Fitting a minibinder to a clostridial helix-turn-helix protein

At one end of the site, a phenylalanine of the target sits between the two helices of the binder. From there a largely hydrophobic surface runs along the binder's second helix, with charged residues at its margins. The target is a helix-turn-helix domain protein from Clostridia, and the binder is a 64-residue miniprotein. No binding was measured here, and every structure and effect comes from prediction.

The target sequence: MIGERLAMLRNEKKLTMRAIGKLVGVSDAAWVKYEKNRAEPSIATLCKAAELFNVSLDYLMGRTNIRDPKLVDTANIQNVFLKEFEESTIGDTSKFFYLFETLSGAIGLIKNEKVTEAEFQLLLKMLSDLIIYFNDIHSMKEETSVLNKRVFDYHATTAADMLHDLHRLLELTFITDDSEKQP

The starting binder: MSEFNVTKEEVLEAFDEVRRKKREAKESGGDPEAVIEWKIAFIEAFIYALLLIIQERRRRRRRR

That phenylalanine is Phe152. Below, residues numbered 64 or lower belong to the binder, and higher numbers belong to the target. Each mutant is built on, and compared with, the best design so far, called the reference.

We begin with P32K. Pro32, in the binder's second helix, only grazes the target's Met140 and Asn148. Predicted affinity is roughly maintained, so the starting design stays the reference. The lysine hydrogen-bonds to the backbone of Glu143 and rests against Leu147, but Val35 loses Phe152 and Ile36 loses Ile137. The gains and losses may simply cancel.

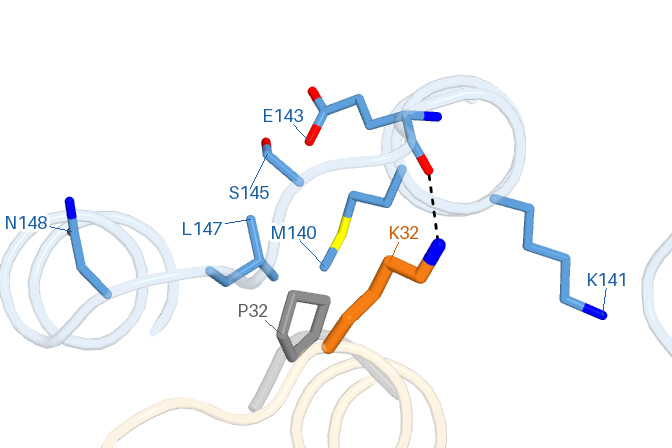
P32K near the target's Met140, Glu143, Leu147 and Asn148, with the old side chain gray, the new one orange and target residues blue. These views use one predicted model apiece and draw its polar contacts as dashes; the discussion ignores those that don't recur across predictions.

W38F changes a tryptophan in the same helix that lies against Phe152, His155 and Ala156. Modelled binding is improved, and this mutant becomes the reference. Of those partners, the phenylalanine keeps only Ala156, so added contact is not the explanation. Perhaps the smaller ring lets the helix settle more comfortably.

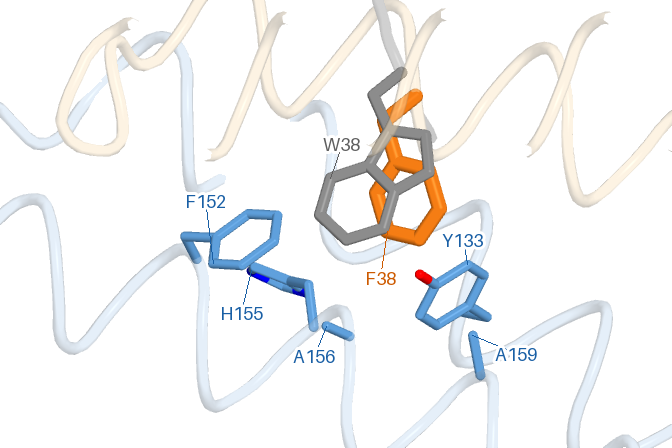
W38F beside the target's Phe152, His155 and Ala156.

P32K/I40E pairs the lysine substitution with a change further along the helix. Pro32 still just brushes Met140 and Asn148, while Ile40 touches Phe96. This mutant is predicted to bind more strongly, and both substitutions are carried forward. Lys32 again reaches Leu147 and the Glu143 backbone, and Glu40 stays against Phe96. P32K did little on the starting design, but I40E is never tested alone, so the credit belongs to the pair.

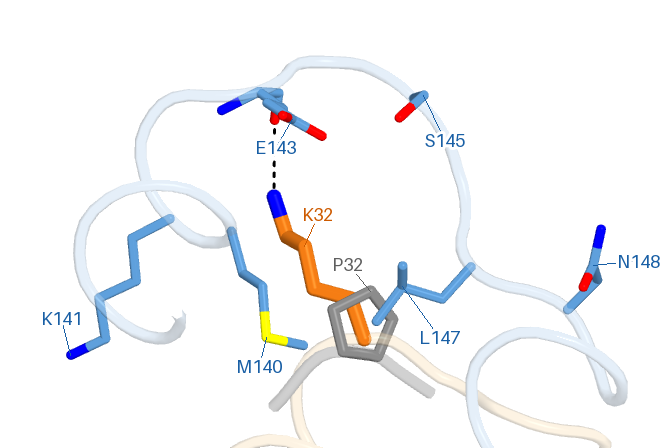
P32K, from the P32K/I40E mutant, near the target's Met140, Glu143 and Leu147.

R57W moves to the far end of the second helix, where Arg57 lies against Val115 and Thr173 and forms a salt bridge with Glu119. Computed binding improves, giving a new reference. The tryptophan nestles among Ile110, Val115, Glu119, Leu123, Leu169 and Thr173, and hydrogen-bonds to that threonine. An indole plausibly fills this mostly nonpolar pocket better than a thin, charged chain. Meanwhile Arg60 takes over the salt bridge to Glu119 and bonds to the Lys114 backbone. A few contacts elsewhere go, including the salt bridge from Lys39 to Asp136.

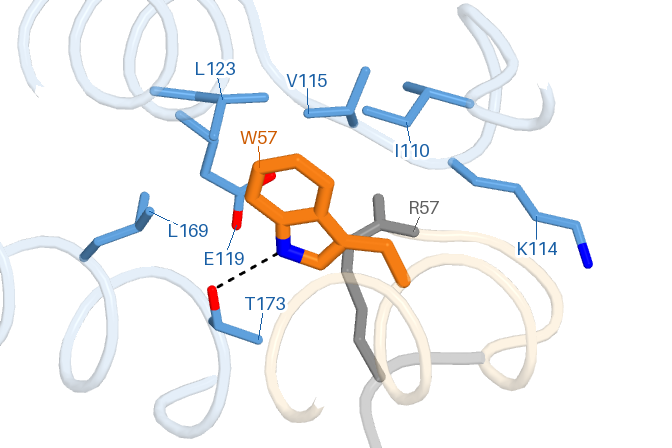
R57W among the target's Ile110, Val115, Glu119, Leu123, Leu169 and Thr173.

R60Y replaces that neighboring arginine, which sits in the binder's tail, hydrogen-bonded to Lys114 and paired with Glu119. Predicted affinity decreases sharply, and the substitution is dropped. No reliable bound arrangement emerges, so there are no new contacts to read. Tyrosine cannot supply a positive charge to Glu119, which is a likely cause.

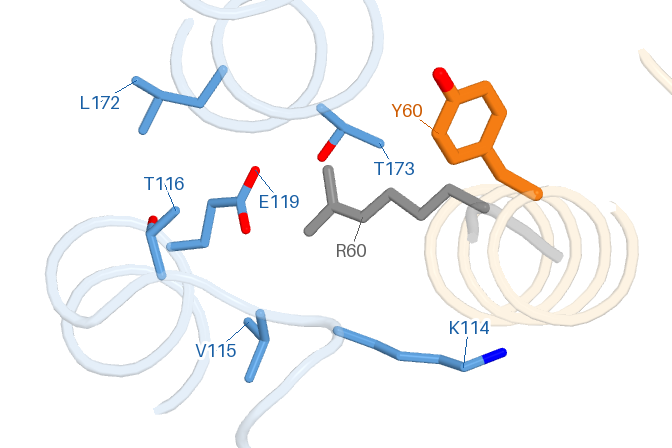
R60Y, laid onto the reference pose, near the target's Lys114 and Glu119.

At the other end of the chain, S2R changes a serine that hydrogen-bonds to the backbone of Gly105 and Ala106. Modelled binding is severely impaired, and the serine stays. The arginine merely skims Glu101. Further away, Ile47 loses Leu103, Ile54 loses Ile110, and Arg60 loses its bond to the Lys114 backbone. Either the missing serine bonds or the arginine itself could be responsible.

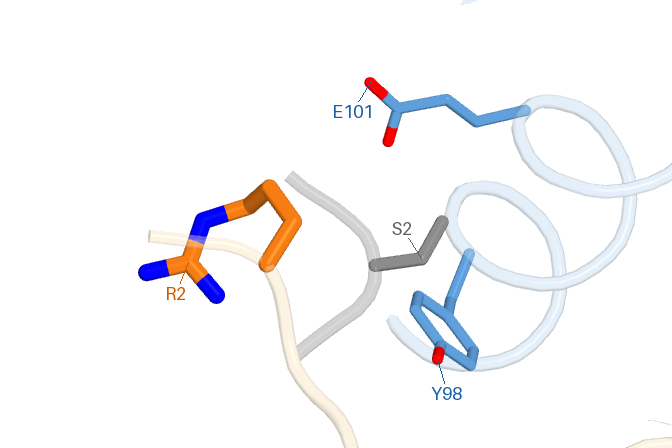
S2R near the target's Tyr98 and Glu101, with the old binder laid onto the new pose.

S2G strips the side chain from the same serine, the partner of Gly105 and Ala106. This binder is expected to bind about as strongly, and the reference is unchanged. Glycine makes no lasting contact with the target. The serine's hydrogen bonds therefore look dispensable, and the trouble with arginine was more probably its bulk or charge.

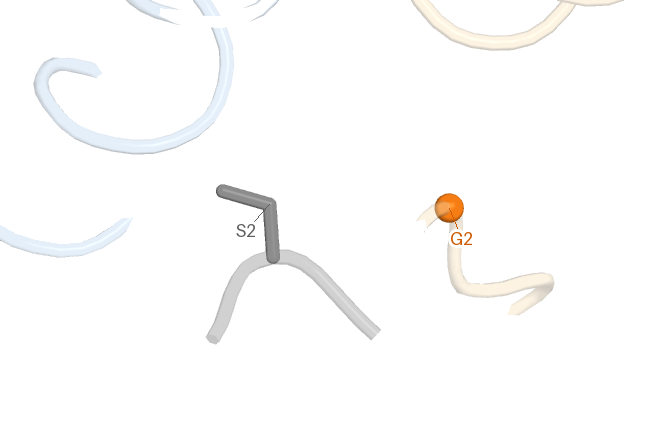
S2G, with the old binder laid onto the new pose and no target residue close enough to draw.

A49K/R60M changes Ala49, which faces Leu166 from the second helix, together with Arg60, the partner of Lys114 and Glu119. Predicted binding worsens drastically, and neither substitution is kept. The complex is too uncertain to inspect. Lysine may be unwelcome beside a leucine, and methionine cannot form the salt bridge, but this mutant cannot separate the two effects.

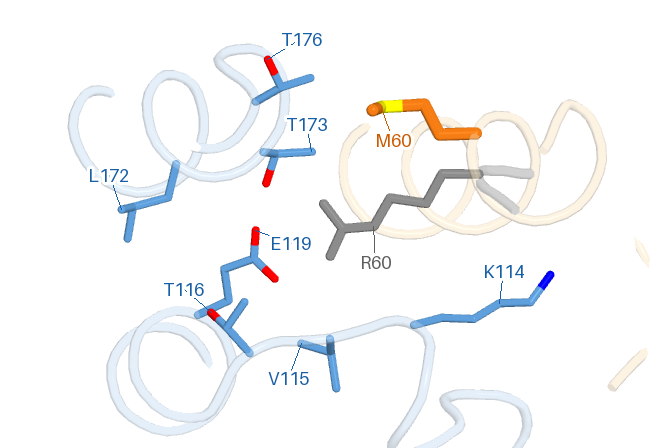
R60M, from A49K/R60M, laid onto the reference pose near the target's Lys114 and Glu119.

In K39L/R63A, the old lysine lies along Tyr133, Ile137, Met140 and His155, hydrogen-bonding to His155 and the Tyr133 backbone. Arg63, in the tail, hardly reaches Glu113. Computed affinity decreases, so the reference stands. Leu39 keeps Tyr133, Ile137 and His155 as neighbors but gives up Met140 and the hydrogen bonds. Ala63 meets Lys114 and Val115 and bonds backbone to backbone with Glu113. Phe38 also gains Phe152, while Val35 loses His155. The lost polar tip of Lys39 is a reasonable suspect, though neither substitution is tested alone.

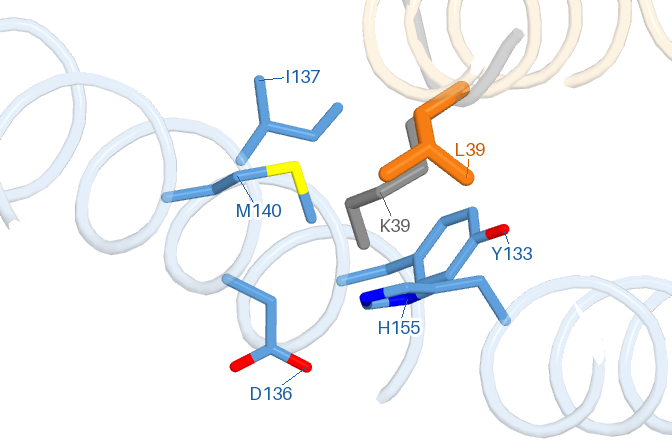
K39L, from K39L/R63A, among the target's Tyr133, Ile137, Met140 and His155.

E40Q swaps an acid for its amide at the position touching Phe96. Predicted binding is badly impaired, and Glu40 is retained. The mutant finds no dependable placement on the target. The known contacts do not explain this: Glu40 has no salt bridge with the target, and earlier designs had an uncharged isoleucine here.

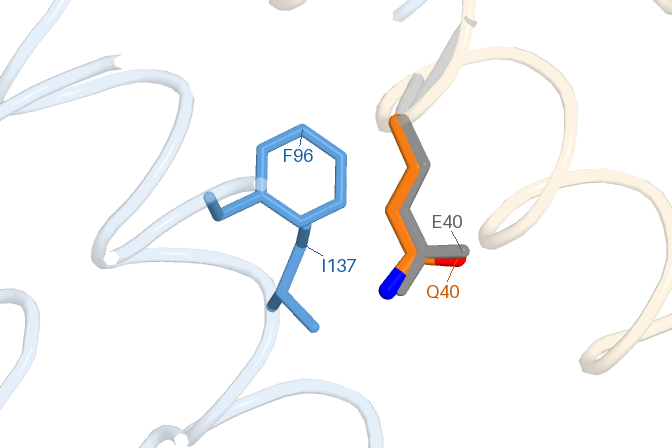
E40Q, laid onto the reference pose, beside the target's Phe96 and Ile137.

R60W puts a tryptophan in place of the arginine that engages Lys114 and Glu119. The mutant is predicted to bind far less strongly and is set aside. Its position on the target is unresolved. The ring that suits position 57 apparently cannot stand in for a charged, hydrogen-bonding group one turn later.

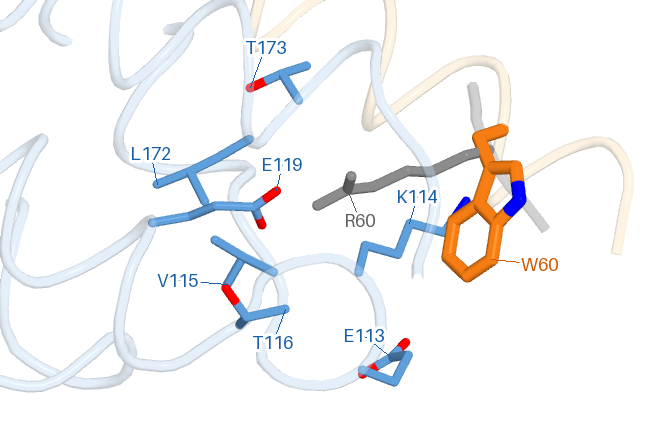
R60W, laid onto the reference pose, near the target's Glu113, Lys114 and Glu119.

K22R/R58M touches both helices. Lys22, in the first, leans on Phe152. Arg58, in the second, leans on Leu109 and bonds to Lys114 through its backbone. Modelled binding roughly holds, which leaves the reference in place. Arg22 keeps Phe152, and Met58 keeps Leu109, although the bond to Lys114 disappears. Both positions seem mainly to offer a long, flexible chain for a hydrophobic neighbor to rest on.

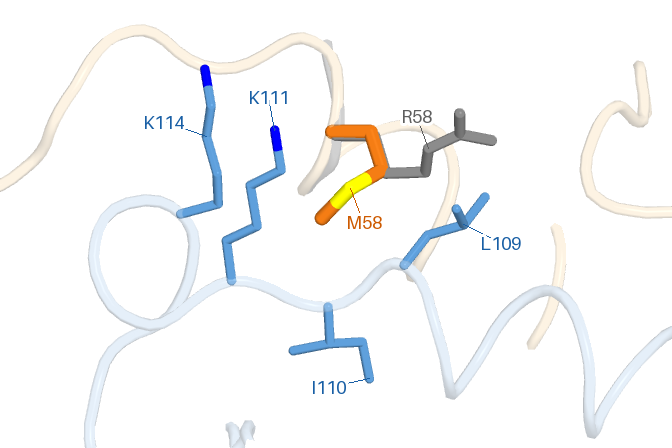
R58M, from K22R/R58M, near the target's Leu109 and Lys114.

R60Q offers a polar but neutral side chain where arginine meets Lys114 and Glu119. Predicted affinity decreases steeply, and Arg60 remains. No trustworthy complex results. Glutamine can donate hydrogen bonds, so taken with tyrosine and tryptophan, this suggests that arginine's charge or reach is what counts.

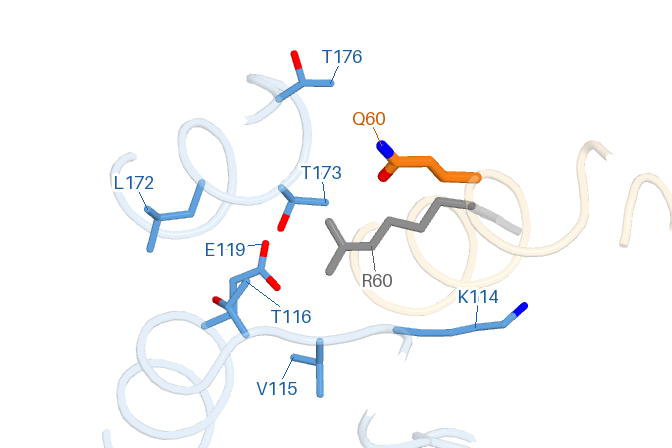
R60Q, laid onto the reference pose, near the target's Lys114, Thr116 and Glu119.

S2R/R64Y alters both ends of the binder: Ser2, bonded to Gly105 and Ala106, and Arg64, which only glances off Asp177. Computed binding is heavily impaired, and the pair is discarded. There is no convincing pose to examine. S2R was already very damaging alone, so all we learn of R64Y is that it does not rescue it.

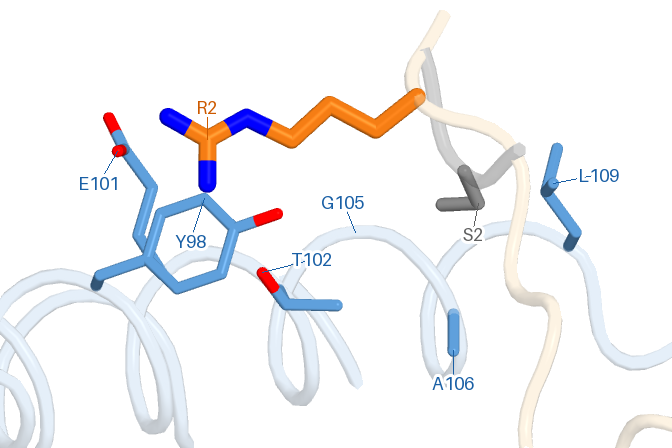
S2R, from S2R/R64Y, laid onto the reference pose near the target's Thr102, Gly105 and Ala106.

I36M changes an isoleucine in the second helix that rests against Met140 and Lys141. This binder is expected to bind much less strongly, so Ile36 is kept. The mutant cannot be placed with confidence. A compact, branched side chain may fit here better than a long, flexible one, but the contacts alone do not account for so large a drop.

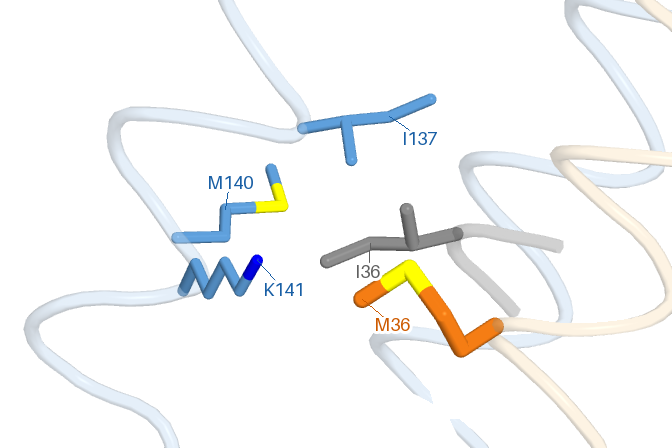
I36M, laid onto the reference pose, beside the target's Ile137, Met140 and Lys141.

The best design overall is P32K/W38F/I40E/R57W. It is predicted to bind far better than the starting binder, with a confidently modelled interface.

Its sequence: MSEFNVTKEEVLEAFDEVRRKKREAKESGGDKEAVIEFKEAFIEAFIYALLLIIQEWRRRRRRR

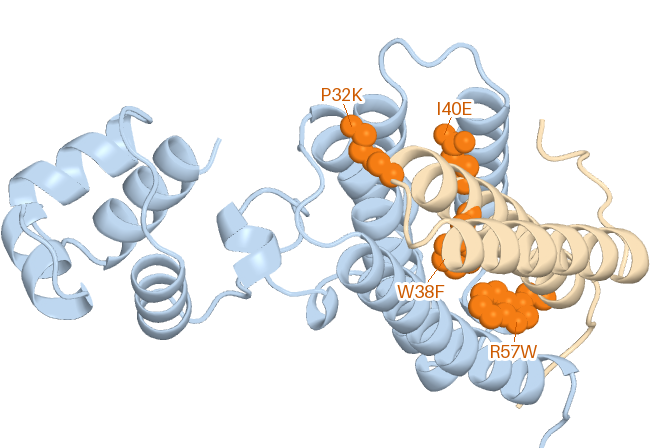
The final complex, with the target pale blue, the binder pale orange and the side chains that differ from the start as orange spheres.

For this target, the predictions favor a long helix with a hydrophobic face. The binder's Phe42, Ile43, Phe46, Ile47, Leu50, Ile53 and Ile54 cover a surface that includes Phe96, Leu103, Leu130, Tyr133, Met162 and Leu169, though none of these binder positions was varied. At one end, the first helix rests on Phe152, and the second does best with phenylalanine at 38 and isoleucine at 36. Lys32 and Glu40 are favored as a pair, and Lys39 looks worth keeping for its bonds to Tyr133 and His155.

At the other end, the predictions favor tryptophan at 57, in the pocket lined by Ile110, Leu123 and Leu169, backed by arginine at 60 to pair with Glu119. Positions 22 and 58 tolerate the long side chains tried, and position 2 accepts serine or glycine. They disfavor a neutral residue at 60, arginine at 2, and even the mild-looking changes to glutamine at 40 and methionine at 36.